Student: The target is an ABM domain-containing protein from Pleosporales: MTYTGPSISLHVHITIDPSNVEKFLEALKPGYEGVIAEPENTYFEVFHNPENPGEFKFVENWNGTKEWFMNVQMKKPYYEPYLAITEPMFIKERTFEIWGRMPGKEWVSVKETN

The starting antibody Fv, with its heavy chain (HC) and light chain (LC) each numbered sequentially, is: VH: EVQLVESGGGLVQPGGSLRLSCAASGYIFSLSAIHWVRQAPGKGLEWIGGILLFDGDTIFSPKFKGRFTISADTSKNTAYLQMNSLRAEDTAVYYCARSVHFPAFYYWGQGTLVTVSS VL: DIQMTQSPSSLSASVGDRVTITCRASSSDSDYVVHWYQQKPGKAPKLLIYSNDYLESGVPSRFSGSRSGTDFTLTISSLQPEDFATYYCQQFDVETDVVTFGQGTKVEIK

Co-folded model of the target and the binder:
């Protein structure tokens, strides 16, 4: 019932030409839906930079190790169409980082809001 | 625009060695991979292997493992195919190709011919 | 390794014909996808369809792909003179990290 194994947070940074924002989000949608349907995904949020409209950040939390994410989750087929459509839009190389989430719930606070 | 250019092909004797180069230009992201695919005259496409430019990890067809090696110089955006103990059946056009995530080959070079003949 | 069997090995057709080329996978795993390439003599292959049914940029809409079980299909709805070429399917086996191409289908003018 409660997951007690390793947990990670993936932080992705993307920069595209602002003219492609709508097309980018349309291409992202099927991949996003695939990801949030995975039982191991516990959080997925897309952020934008209001001062730079083509700049996005994803924060994704996963119940698994870095090794599991790279060898199992990253092999899901729904990533390919998203990447094939959006990679030509990037105006600089995307970056991502993988962080270990602190164990337990001591350092996490989530509040439900309207 | 992404461009791939192979070089280093030519005539080589059986038992010999040859190194092919695949120079990539345009926007090349370090998380993509370069693959080698060959085609013998009148035959189909045959995948040899690929290398991830970020860290040099390779994947290989079991058929070529041990005789061929793949390496990269990320400072030059260039991948290499080292071919050893060449045989007549290795005569082919050798292509390099780029994938985005899975090995699906969105960009191809023009190919370089390797002829193994005495 | 997933084995791919492409059929037919060749076909003759006229301009305007509907053409269908099939690749059959040896595994029924629903996560497998197939990519399709066109190759003209003396040229490098060109990607047409990726991930079963996504049309690559600049490829005419008369090309389409589909999957039914272990059968993956490339269809040209109305063959044009520039479509006479050899077509290949290709897949990647995530379990073994091995790429496999089909044997090819030569489409010739009747």

Tutor: All the structures and binding effects we discuss are computed predictions rather than measurements.

Student: The first design changes HC F to L at position 29 and S to D at 30, plus LC Y to V at 54 and V to P at 94. HC F29 touches target E87, F90 and E93, and HC S30 hydrogen-bonds to E93. LC Y54 rests on target P81, and LC V94 makes a backbone hydrogen bond to target K75. What happens?

Tutor: It scores far below the starting design, which remains the parent. No reliable pose emerges, so the damage cannot be traced to any one mutation.

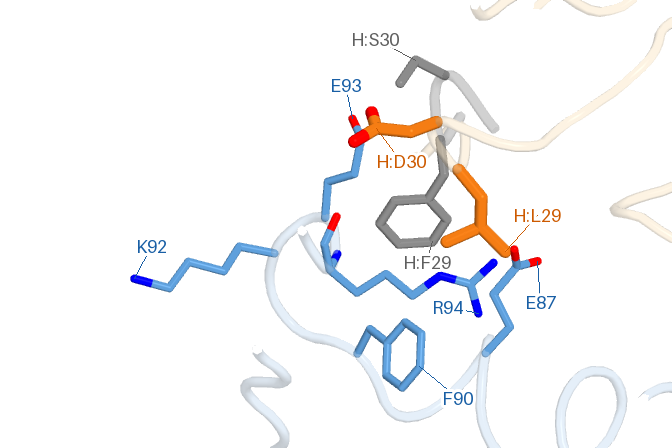
HC F to L at 29 and S to D at 30 are overlaid on the parent's pose near target E87, F90 and E93, with old side chains gray, new ones orange and target residues blue. Only one of the repeated predictions is pictured each time, with dashes for its possible hydrogen bonds; only those that persist from model to model count as bonds in the text.

Student: What about LC Y to I at position 50 alone? This framework tyrosine lies against target P81 and A84.

Tutor: The predicted effect is strongly negative, and the antibody cannot be placed with confidence. A broad ring probably covers these small helical residues in a way that branched isoleucine cannot.

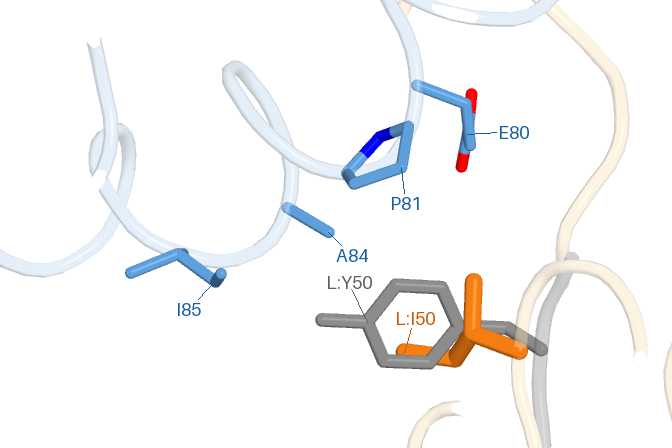
LC Y to I at 50 is overlaid on the parent's pose beside target P81 and A84.

Student: Suppose HC takes F to M at position 29, F to L at 102 and Y to L at 106, with LC Y to A at 54. Besides the HC F29 and LC Y54 contacts, this involves HC F102, lying along target K75, K76, P77 and E80, and HC Y106, touching target E80 and A84. Both hydrogen-bond to E80.

Tutor: That scores far below the parent, with no dependable pose. Removing four aromatic rings may cost too much packing, but their shares are unknown.

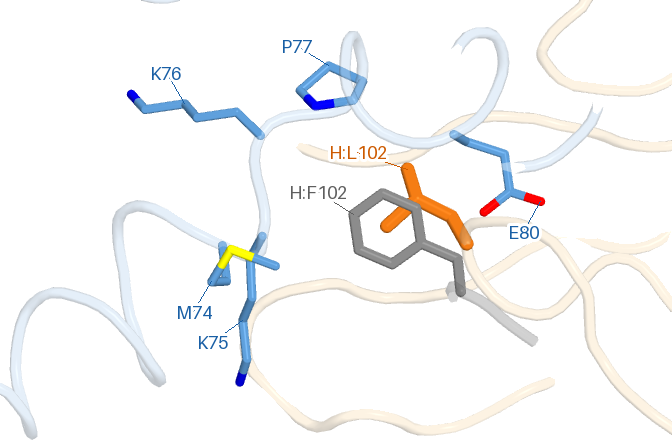
HC F to L at 102 is superimposed on the parent's pose near target K75, P77 and E80.

Student: And HC F to P at position 29, with LC Y to S at 54, V to T at 94 and D to S at 97? The first three have the contacts already described, and LC D97 forms a salt bridge with target K75.

Tutor: The predicted effect is large and negative. The pose is uncertain, so a proline-distorted loop or a missing charge pair is only a possibility.

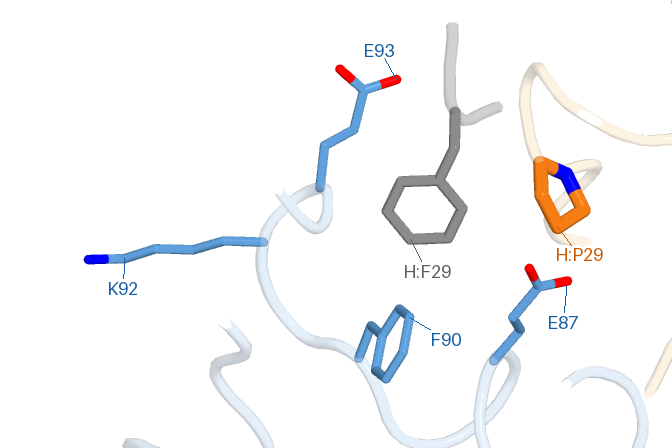
HC F to P at 29 appears with target E87, F90, K92 and E93.

Student: How does HC A to V at position 104 fare? The alanine, in CDR-H3, only grazes target E80.

Tutor: It scores far above the parent and takes its place. Valine packs against E80, suggesting that its extra methyl groups fill spare room. Elsewhere, HC I28 reaches target K92, while HC F29 leaves target E87 and F90.

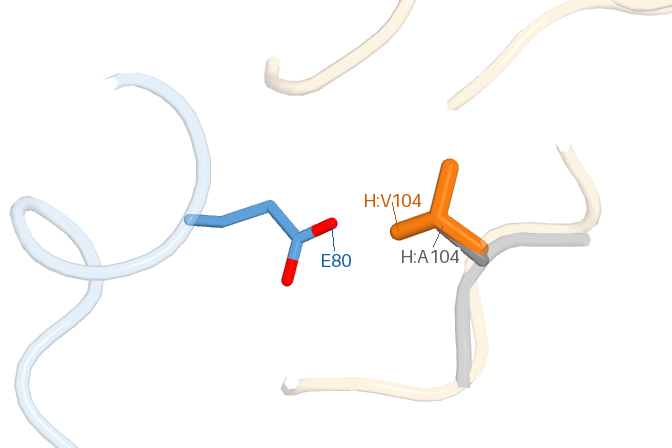
HC A to V at 104 is shown beside target E80.

Student: On that parent, what about HC V to I at position 100 and F to L at 102? V100 touches target L83 and E87, and F102 spans target K75 to P77 and E80.

Tutor: The predicted effect is positive, so both carry forward. HC I100 touches E87, and HC L102 keeps K75 and the backbone hydrogen bond to E80. LC D31 gains a salt bridge with target K76, HC F29 regains target F90, and HC I28 loses target K92. The mutated residues themselves touch less, so the benefit may lie in how their neighbors settle.

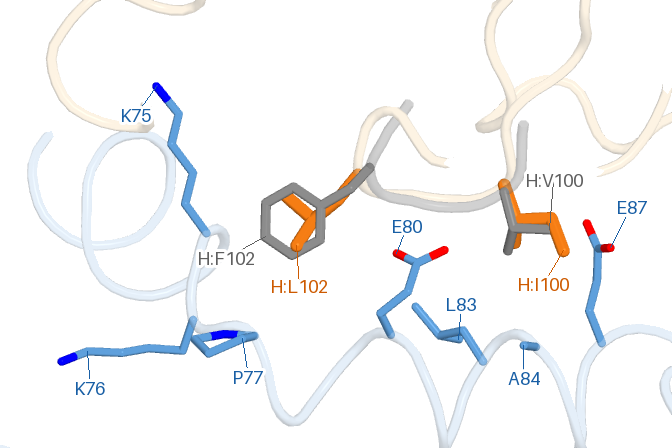
HC V to I at 100 and F to L at 102 appear with target K75, E80, L83 and E87.

Student: Next come HC S to L at position 30 and LC D to S at 31. The serine hydrogen-bonds to target E93, and the aspartate pairs with target K76 and touches P77.

Tutor: This scores below the parent. HC L30 reaches target F96 and HC Y27 meets E93, but HC F29 leaves E93 and LC S31 has no lasting contact. The new packing apparently fails to repay the lost polar bonds.

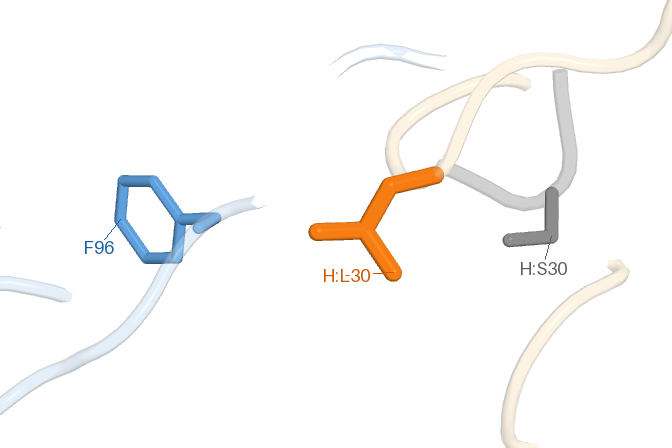
HC S to L at 30 is shown near target F96, with the parent overlaid on the new pose.

Student: What if LC takes Y to R at position 50 and Y to H at 54? Both tyrosines touch target P81, and Y50 also covers target A84.

Tutor: The predicted effect is strongly negative. LC R50 keeps only P81, LC H54 disengages, and the CDR-H1 contacts rearrange. This nonpolar patch seems to prefer the larger aromatic faces.

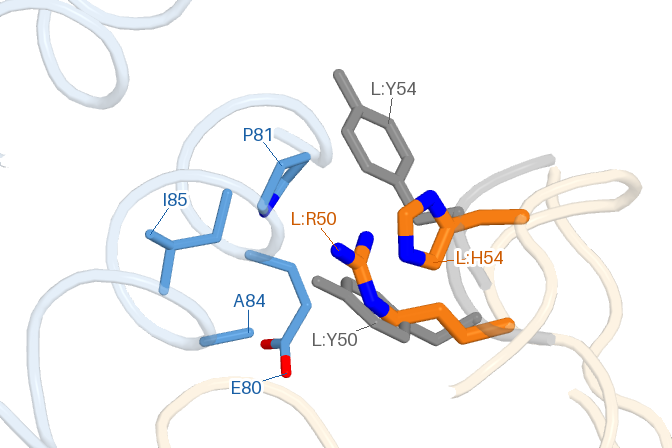
LC Y to R at 50 and Y to H at 54 appear with target P81 and A84.

Student: Consider HC L to M at position 102 and Y to D at 106, with LC D to L at 31 and Y to N at 54. Together, the old residues contact target K75, K76, P77, E80, P81 and A84.

Tutor: It falls far below the parent and yields no trustworthy pose. An aspartate near target E80 could be repelled, but that is only one candidate cause.

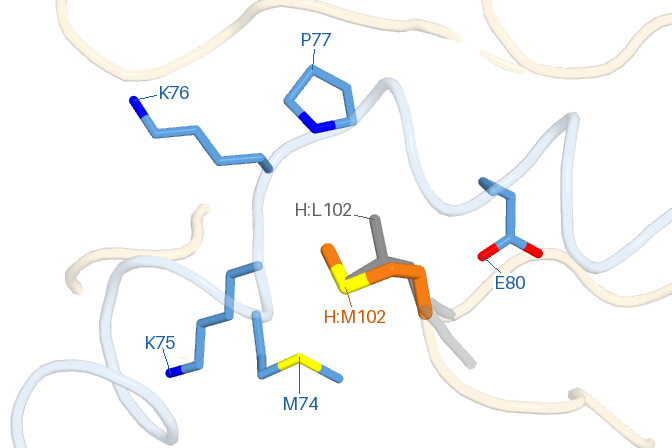
HC L to M at 102 is overlaid on the parent's pose near target K75 and E80.

Student: What about HC I to R at position 28, L to Q at 31 and D to F at 55, with LC Y to L at 32? Only HC L31 has a steady contact, with target R94.

Tutor: This scores above the parent and replaces it. HC R28 lies along target I91, K92 and E93, hydrogen-bonding to the I91 backbone. HC Q31 touches E93 and bonds to the R94 backbone. HC F55 covers target M70 and M74, while LC L32 makes no steady contact. HC F54 also gains target R94 and F96, although HC F29 and S30 lose contacts. Long polar side chains plausibly suit the loop's backbone, and a ring suits the methionines, but no single mutation can take the credit.

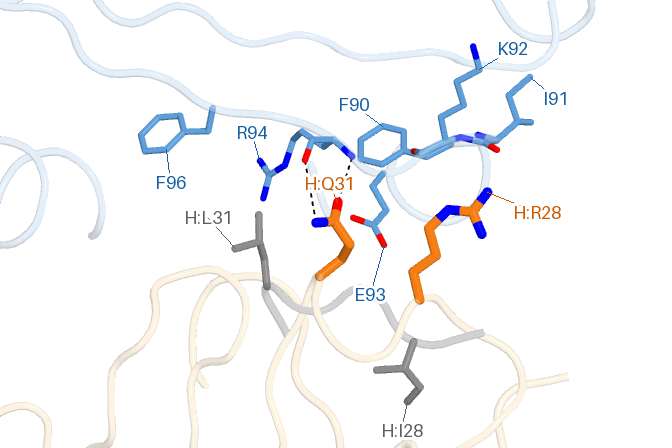
HC I to R at 28 and L to Q at 31 appear with target I91, K92, E93 and R94.

Student: Now take HC F to M at position 54 and R to T at 98, with LC Y to F at 54 and D to Y at 97. In order, the old residues touch target R94 and F96, pair with E87, rest on P81, and pair with K75.

Tutor: A large negative effect is predicted. HC M54 and T98 lose hold of the target, while LC F54 keeps P81 and LC Y97 leans on K75. Both original salt bridges vanish, and a new one from HC R28 to E87 apparently cannot make up the losses.

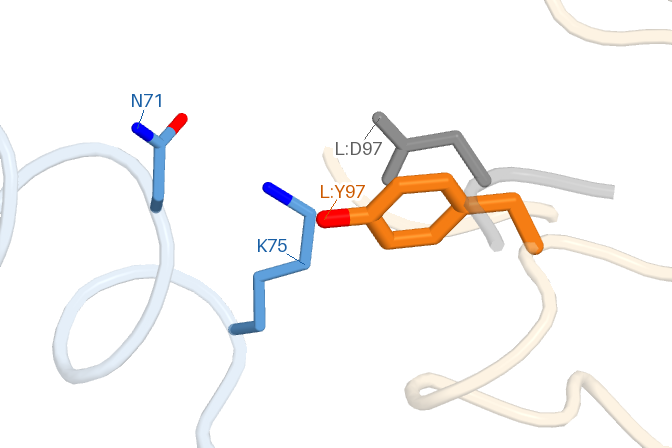
LC D to Y at 97 is shown with target N71 and K75.

Student: And HC L to W at position 102 with Y to D at 106? Both pack against and hydrogen-bond to target E80, with the leucine also on target K75 and the tyrosine on A84.

Tutor: The pair scores far below the parent. HC W102 keeps the leucine's contacts and adds target M74, whereas HC D106 holds nothing. That points toward the lost tyrosine, and perhaps repulsion from E80, without isolating the cause.

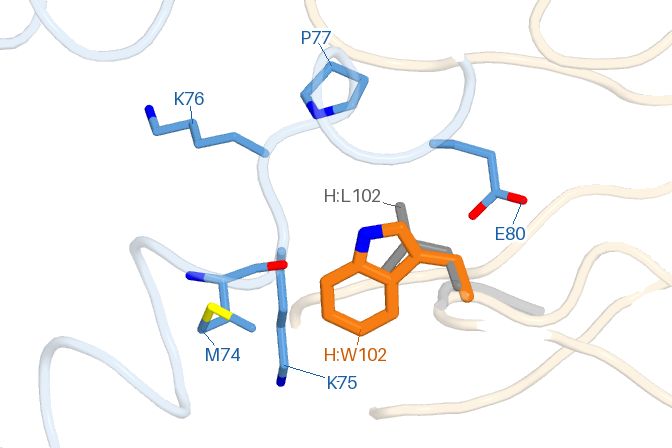
HC L to W at 102 appears beside target M74, K75 and E80.

Student: What about HC L to I at position 102, on target K75 and E80, with LC Y to R at 54, on target P81?

Tutor: The predicted effect is negative. HC I102 adds target P77 and LC R54 keeps P81, but HC H101 loses its hydrogen bond to target M74, and HC Y106 its packing on E80. Branching nearer the backbone may shift CDR-H3, or arginine may replace the ring poorly.

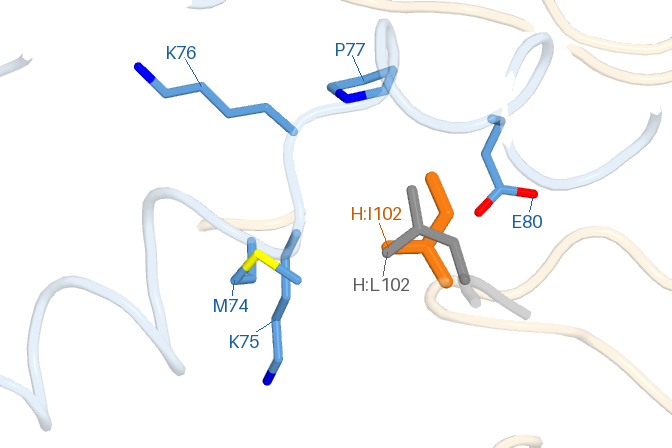
HC L to I at 102 is shown with target K75, P77 and E80.

Student: Suppose HC takes V to Y at position 104, and LC takes V to E at 94. These valines pack against target E80 and K75, respectively.

Tutor: That lands far below the parent. HC Y104 still touches E80, but LC E94 merely brushes K75 and P77, forming no salt bridge. HC I100, H101 and Y106 each lose some packing. Perhaps position 104 has room for valine but not a ring, though the glutamate could also be responsible.

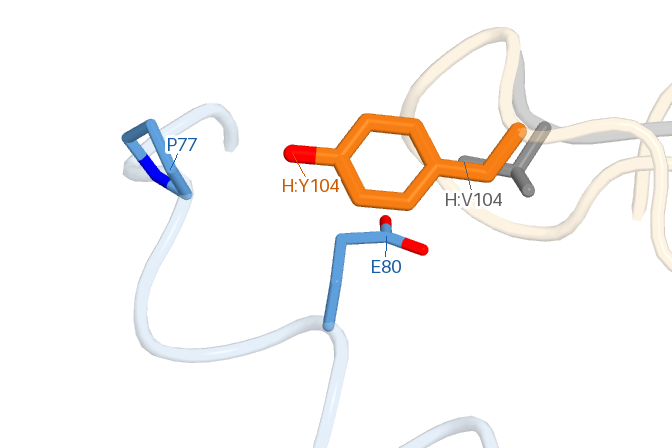
HC V to Y at 104 appears near target P77 and E80.

Student: How about HC Y to M at position 106, with LC V to L at 33, Y to V at 54 and D to Y at 97? Their present target partners are, in order, E80 and A84, P77, P81, and K75.

Tutor: The predicted effect is strongly negative. Without a credible pose, there are no new contacts to explain it.

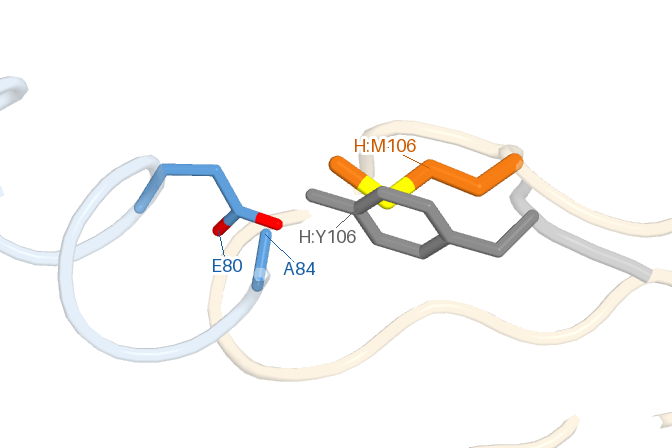
HC Y to M at 106 is shown with target E80 and A84.

Student: And HC L to Y at position 102 with LC S to I at 51? The leucine sits on target K75 and E80, and the serine hardly reaches target E80 and P81.

Tutor: It scores below the parent. LC I51 packs against E80 and P81, while HC Y102 trades K75 for target P77, and HC H101 loses target Y79. The added packing may not offset the disturbance to CDR-H3.

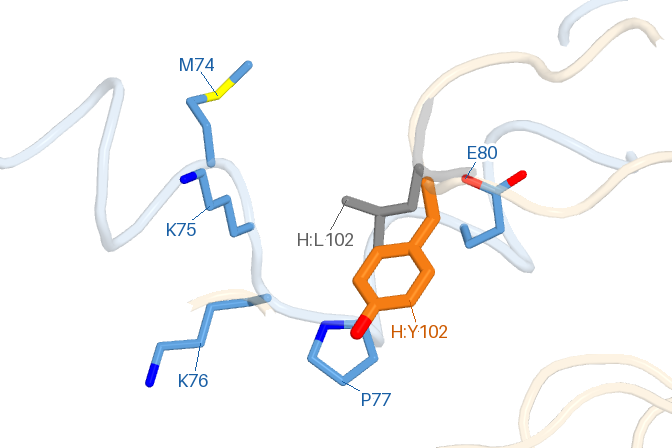
HC L to Y at 102 appears with target K75, P77 and E80.

Student: Which design comes out best overall?

Tutor: The current parent, which scores far above the start and has a confidently predicted interface. It carries HC R28, Q31, F55, I100, L102 and V104, plus LC L32: VH: EVQLVESGGGLVQPGGSLRLSCAASGYRFSQSAIHWVRQAPGKGLEWIGGILLFFGDTIFSPKFKGRFTISADTSKNTAYLQMNSLRAEDTAVYYCARSIHLPVFYYWGQGTLVTVSS VL: DIQMTQSPSSLSASVGDRVTITCRASSSDSDLVVHWYQQKPGKAPKLLIYSNDYLESGVPSRFSGSRSGTDFTLTISSLQPEDFATYYCQQFDVETDVVTFGQGTKVEIK

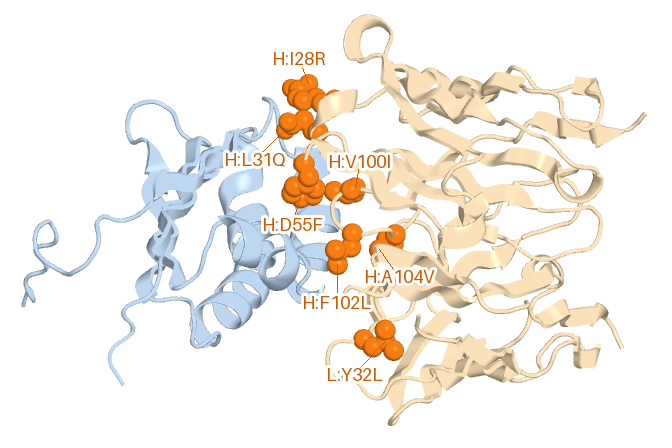
The whole complex shows the target in pale blue and the antibody in pale orange, with side chains that differ from the start as orange spheres.

Student: So what does this target want from a binder?

Tutor: The predictions favor a CDR-H3 fitted closely around target E80, with medium-sized nonpolar side chains at HC 100, 102 and 104, histidine at HC 101 against target M74, and a hydrogen-bonding tyrosine at HC 106. They also favor tyrosines at LC 50 and 54 over target P81. Only HC V104 and LC Y50 are supported by single mutations; the rest is inferred from contacts and combinations.

Around that core, the favored charges are HC R98 opposite target E87, and LC D31 and D97 opposite target K76 and K75. Long hydrogen-bond donors at HC 28 and 31 meet the target's I91 to R94 loop, while rings at HC 54 and 55 cover target F96, M70 and M74.

The predictions argue against giving up the interface tyrosines or salt bridges, putting an acid at HC 106, or enlarging HC L102 or V104 just to add contact, since designs that gain packing in one place often lose it in another.